Designing a nanobody against a Fulvivirga 5-fold beta-flower protein

The surface this nanobody covers on the 5-fold beta-flower protein from Fulvivirga is a patch of leucines and isoleucines supplied by strands and a helical segment. Loops around it add a methionine and several polar or charged side chains. Every structure and binding outcome here comes from computation, with no experimental measurement behind it.

Target sequence: MIEVKNNSGQVLFKIENNTLTNNQGQELLFLDDGTVKNAGGRTLLTINGKDAISIMDDKPIISCVDGNIINLSGQVIGKVEGATTQEEMTFGAGGYILLA

Starting nanobody: QVQLVESGGGSVQAGGSLRLSCAASGSLSDFVIVGWFRQAPGKEREGVAALFVRNGFKYYANSVKGRFTVSLDNAKNTVYLQMNSLKPEDTALYYCAAFGASLDYGNQLLENDYWGQGTQVTVSA

Numbering runs sequentially along each chain and follows no antibody scheme. At the start, the binder's CDR1 lies against target L44 and L98, while CDR2 covers target M56, I61, L72 and the helical stretch I97 to L99. CDR3 meets target L28, N38, R42 and L44. Each variant is made from the working design, meaning the best so far, and compared with it.

1. D104P leaves predicted affinity about the same. Neither aspartate nor proline makes lasting contact with the target from this CDR3 position. Removing a charge and restricting the backbone brings no evident benefit, so the starting sequence remains the working design.

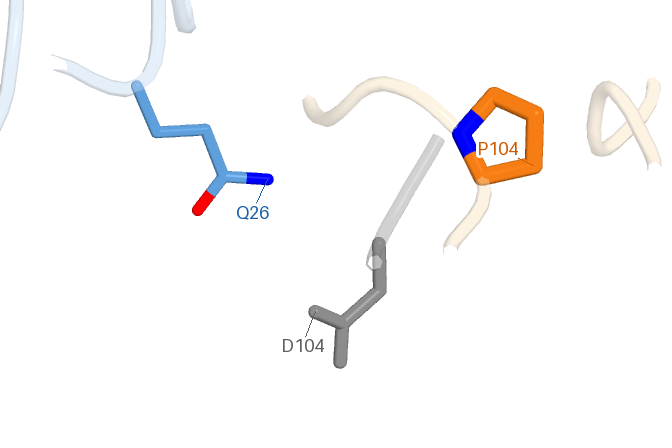
D104P near target Q26, with the old side chain gray, the new one orange and target residues blue. In every panel, a dashed line is a polar contact in that particular model; the text follows the consensus of the predictions, so the two can differ.

2. A50G/S102N ranks level with the working design and is set aside. In CDR2, A50 rests against target M56, which glycine only grazes, and binder Y59 loses its contact with target I61. In CDR3, S102 brushes target E27, L28 and A39, while asparagine brushes only L28. Together, these small losses appear to cost little.

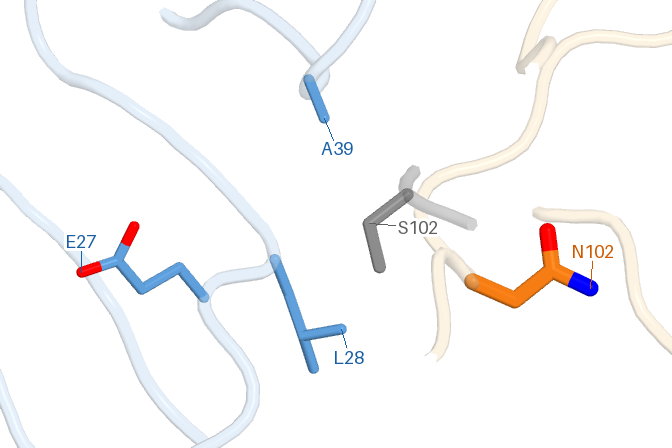
S102N with target E27, L28 and A39.

3. V32T/S102A ranks worse and is dropped. V32 in CDR1 sits against target L98, but the variant cannot be placed reliably on the target, so its contacts are unknown. Threonine swaps a methyl for a hydroxyl, which may suit a neighbouring leucine poorly. Because CDR3 position 102 changes too, neither replacement can be blamed alone.

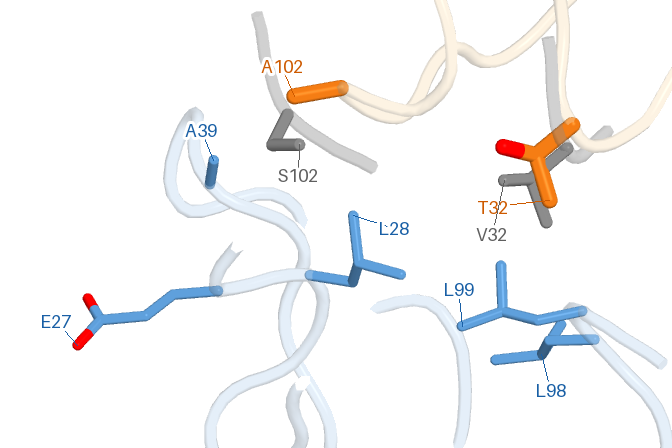
V32T/S102A with target E27, L28, A39, L98 and L99.

4. With R54K/Y105P, the ranking hardly moves. Lysine keeps the positive charge at CDR2 position 54 and leans on target L99 as arginine does, probably through the hydrocarbon stem both possess. In CDR3, neither Y105 nor proline engages the target consistently. The pair is not kept.

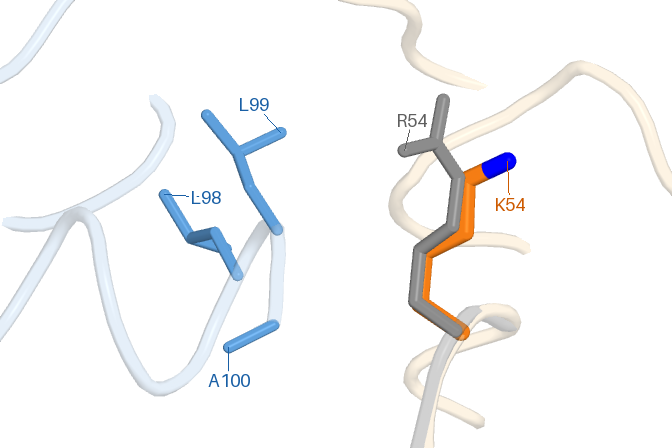
R54K beside target L98, L99 and A100.

5. Y105I has no clear effect on predicted affinity. Isoleucine settles against target Q26, where tyrosine has no regular partner. A nonpolar contact with a polar loop residue may be worth little, and the working design keeps Y105.

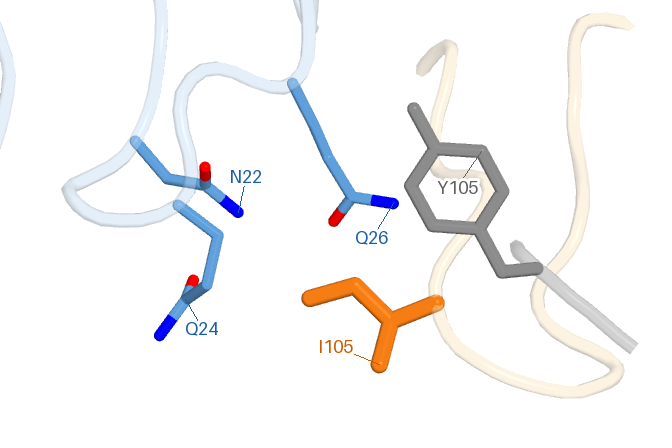
Y105I with target N22, Q24 and Q26.

6. D104E ranks about the same and is left behind. Glutamate carries the same charge one methylene farther out and just reaches target Q26, whereas aspartate has no persistent contact. As with proline, the result suggests that this position contributes little.

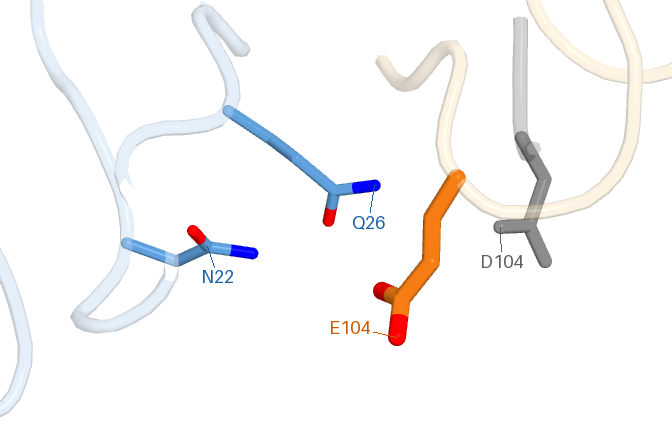
D104E near target N22 and Q26.

7. For F99Q, predicted affinity is lower. This CDR3 phenylalanine lies against target R42 and L44, where a flat nonpolar ring can cover both an arginine stem and a leucine. The variant yields no trustworthy binding geometry, so it is only an inference that the smaller, polar glutamine fails to replace that packing. F99 stays.

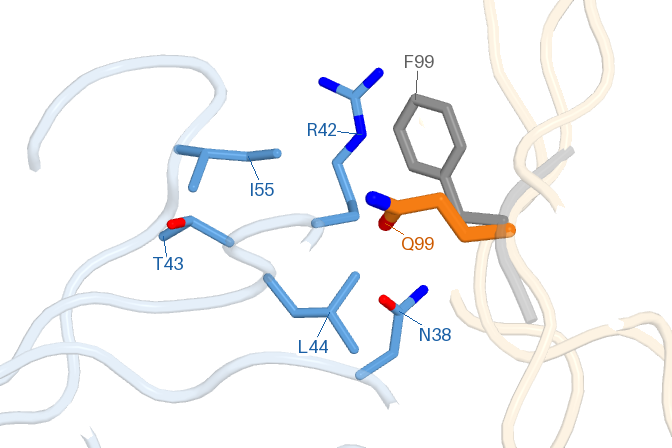
F99Q laid onto the earlier design's pose, with target N38, R42, T43, L44 and I55.

8. Y59G ranks far better and becomes the working design. The CDR2 tyrosine contacts target S54, M56 and I61, while glycine merely skims target M56 and D57. Elsewhere, binder F52 gains packing with target L45 and S54, and binder R54 with target L98, although the binder's framework residue F37 loses target M56. A plausible reading is that the bulky ring keeps the rest of CDR2 from seating closely; glycine's backbone freedom may also help. A side chain can touch the target extensively and still be in the way.

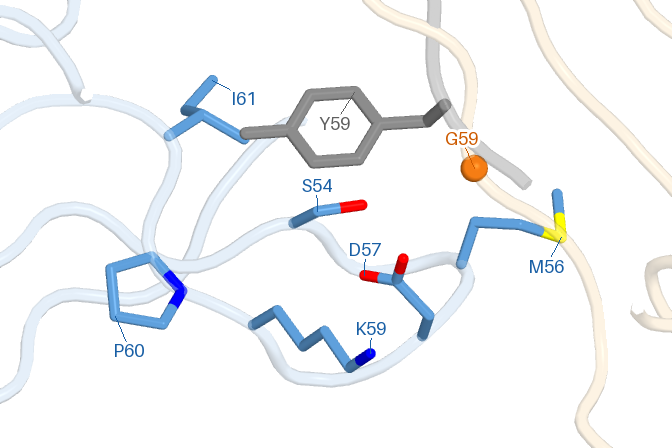
Y59G with target S54, M56, D57 and I61.

9. N55F is predicted to leave the complex about as stable as before. The CDR2 asparagine touches target I97 and hydrogen-bonds to its backbone. Phenylalanine gives up that bond and spreads across target Y96, I97 and A100. Broader packing seems to offset the lost polar contact without surpassing it, so N55 is retained.

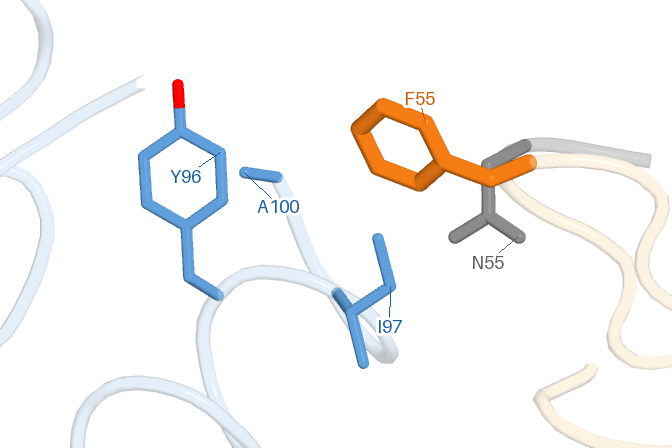
N55F beside target Y96, I97 and A100.

10. A101L is predicted to destabilize the complex. Both side chains contact target L28 from CDR3, so the larger one finds no new partner. Meanwhile, a hydrogen bond from binder N112 to the backbone of target G40 disappears. The extra bulk may push the loop out of position, and the working design keeps alanine.

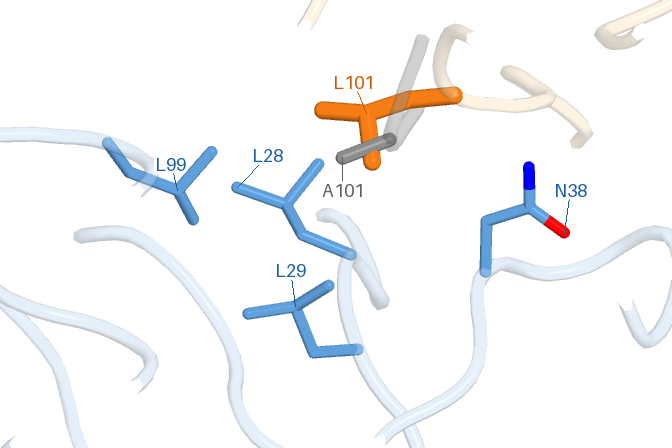
A101L with target L28, L29, N38 and L99.

11. With S102G/N112T, predicted affinity is higher, and both CDR3 replacements are carried forward. S102 rests on target L28 in the working design, whereas glycine only brushes target E27, L28 and A39. N112 hydrogen-bonds to the backbone of target A39 and G40; threonine bonds to target N38 instead and fits against N38, A39 and G40. Its short, branched side chain may match this target loop better, or glycine may let CDR3 relax. The paired change does not separate these possibilities.

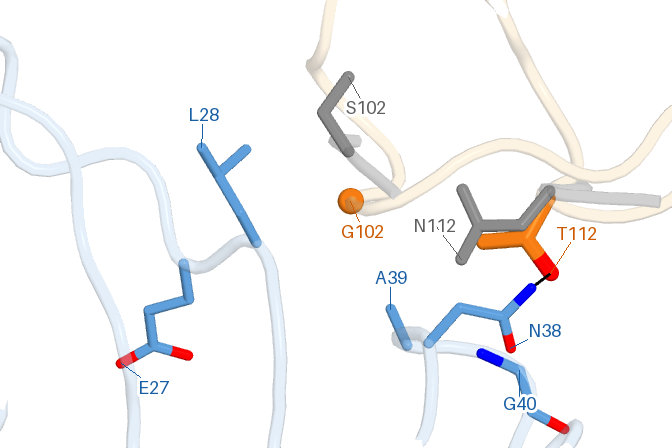
S102G/N112T with target E27, L28, N38, A39 and G40.

12. F52Y is predicted to stabilize the complex and joins the working design. The CDR2 ring keeps its contacts with target L45, S54, I61 and L98, and the added hydroxyl hydrogen-bonds to the backbone of target L44 and I55. Burying a hydroxyl is usually costly unless it finds partners, so these bonds probably explain the gain. Binder V32, I33 and F57 also pick up packing with target L44, I55 and S54, respectively. The improvement comes despite lost hydrogen bonds from binder N55 and A101 to the target backbone at I97 and A39.

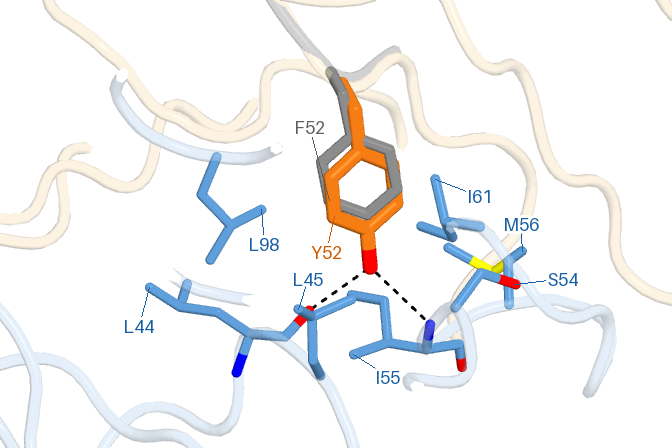
F52Y among target L44, L45, S54, I55, I61 and L98.

13. V32P makes no appreciable difference to the ranking and is not adopted. Valine now touches target L44 and L98, and proline holds on to L98 alone. A compact nonpolar residue against that leucine may be all this CDR1 position needs.

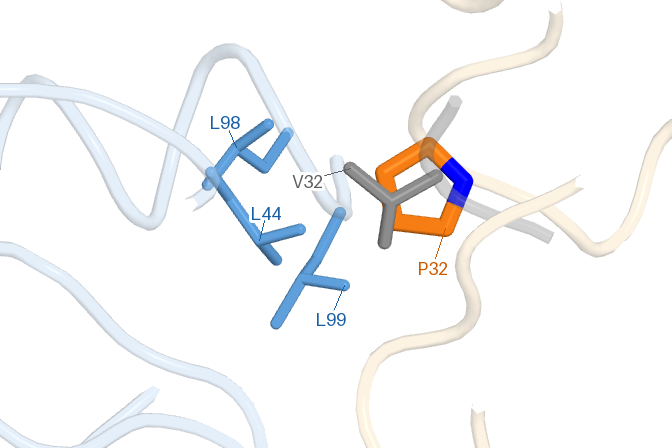
V32P with target L44, L98 and L99.

14. After G102L, predicted affinity is essentially unchanged. Leucine makes full contact with target L28, which glycine scarcely reaches. Pairing two leucines looks favourable, and the contacts do not explain why it brings no gain. G102 remains.

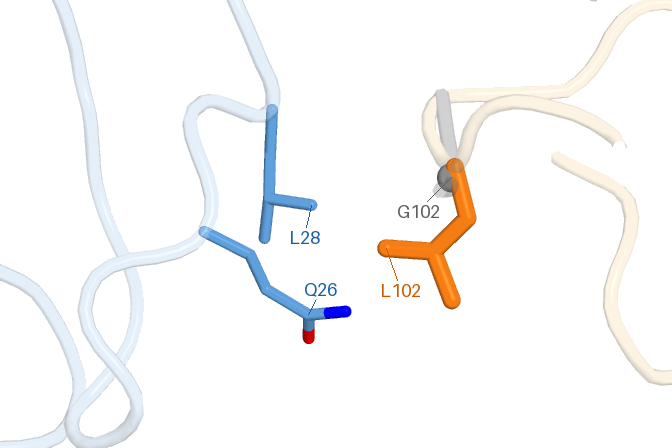
G102L beside target Q26 and L28.

15. Q108S ranks on a par with the working design, which stays as it is. Neither glutamine nor serine holds a contact with the target from this part of CDR3, so shortening the polar side chain presumably leaves the interface undisturbed.

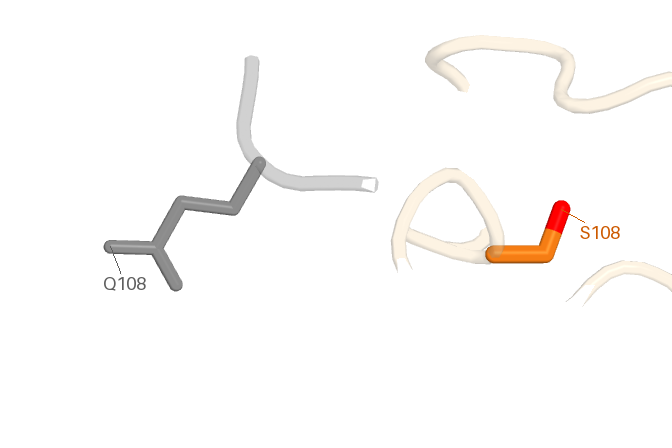
Q108S with the old binder laid onto the new pose and no target residue close enough to draw.

16. R54T neither raises nor lowers predicted affinity noticeably. Arginine lies along target L98 and L99, while threonine touches target I97 and hydrogen-bonds to the backbone of L98. Taken with the earlier lysine variant, this suggests that the position can meet the helix in several ways and does not need its charge. Arginine is kept.

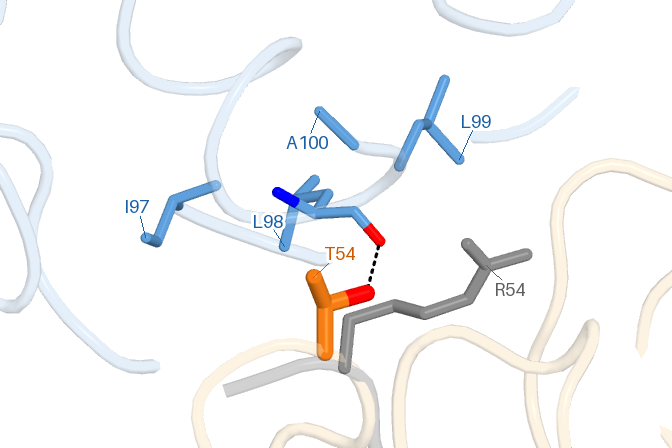
R54T with target I97, L98, L99 and A100.

17. Y52E ranks worse and is discarded. Glutamate retains only the contact with target L98, losing tyrosine's backbone hydrogen bonds and its packing with target L45, S54 and I61. Binder I33 also parts from target I55, and binder F57 from target L72. The hydrogen bonds made by binder N55 and A101 return, but evidently do not compensate. The likely problem is a charged group in a largely nonpolar site that a ring fills better.

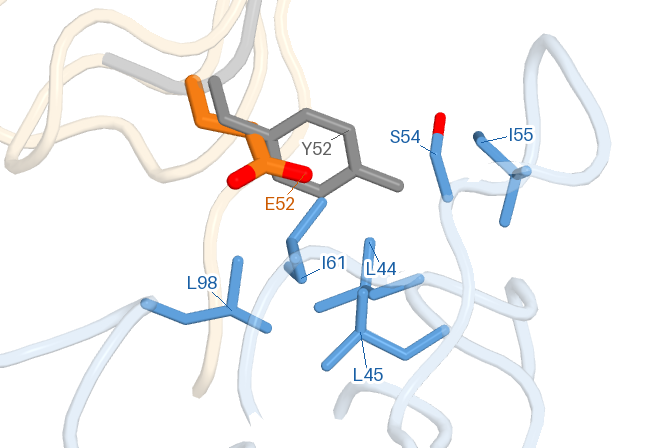
Y52E among target L44, L45, S54, I55, I61 and L98.

18. F99W gives much the same predicted affinity. In the working design, phenylalanine contacts target R42, and tryptophan extends that coverage to target L44 and I55. Set beside the glutamine result, this suggests that an aromatic face is useful here but that enlarging it adds little. The working design keeps F99.

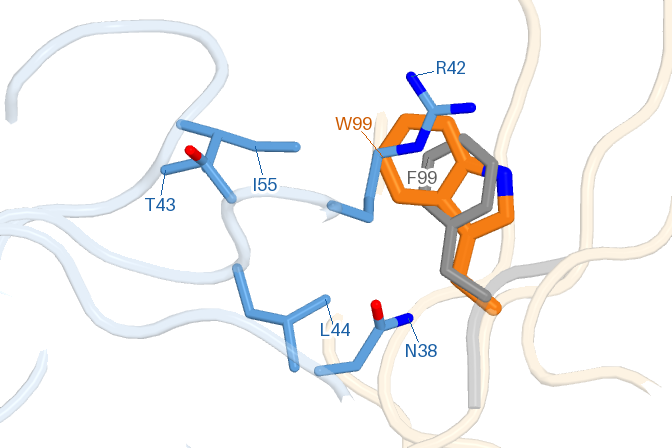
F99W with target N38, R42, T43, L44 and I55.

19. With D113W, predicted affinity is far lower. The CDR3 aspartate forms a salt bridge with target R42 and a hydrogen bond with target N38. Tryptophan still lies against R42 but makes neither interaction. Packing is also lost between binder I33 and target I55, and between binder A101 and target L28. Removing the charge pair and adding bulk probably both contribute, and D113 stays.

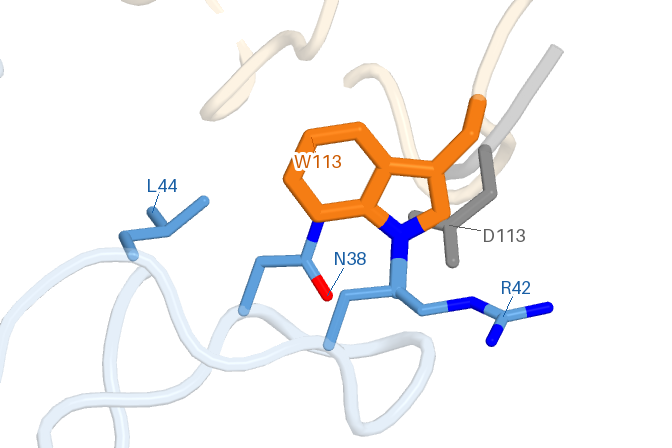
D113W beside target N38, R42 and L44.

The best design overall is variant 12, which carries F52Y/Y59G/S102G/N112T. It ranks far better than the starting nanobody, and its interface is predicted with confidence.

Final nanobody: QVQLVESGGGSVQAGGSLRLSCAASGSLSDFVIVGWFRQAPGKEREGVAALYVRNGFKGYANSVKGRFTVSLDNAKNTVYLQMNSLKPEDTALYYCAAFGAGLDYGNQLLETDYWGQGTQVTVSA

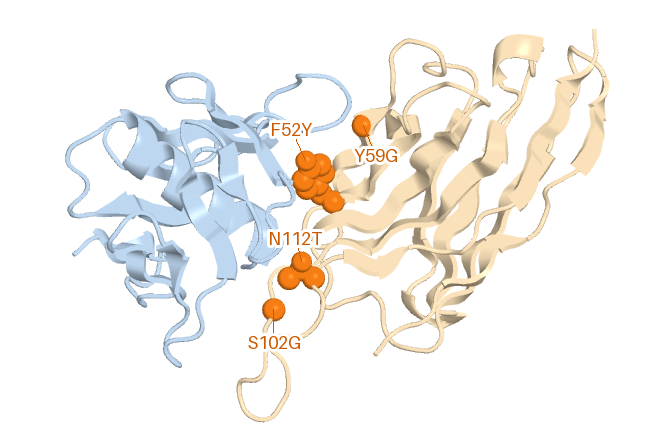
The whole final complex, with the target pale blue, the binder pale orange and the side chains that differ from the start as orange spheres.

Against this target, the predictions favor a binder that covers the nonpolar patch while satisfying the polar groups in and around it. In CDR2, that means tyrosine at 52, with its ring against target L45, I61 and L98 and its hydroxyl bonded to the target backbone at L44 and I55. It also means glycine in place of tyrosine at 59, the largest predicted gain, apparently because it lets neighbouring residues settle. Binder V32, I33 and F57 complete the nonpolar cover.

In CDR3, the predictions favor aspartate at 113 to pair with target R42 and N38, an aromatic residue at 99 against the same arginine, and a small side chain at 101 beside target L28. Threonine at binder position 112, bonded to target N38, is favored in combination with glycine at 102.

The changes to avoid in the binder, as modelled, are added bulk at 101, a large ring at 59, loss of the acid at 113 to a bulky neutral residue, and trading the rings at 52 or 99 for flexible polar side chains. A polar residue at 32 is also suspect, though less clearly. Binder positions 54, 55, 104, 105 and 108 tolerate the replacements tried without benefiting, and extra packing alone does not reliably raise predicted affinity.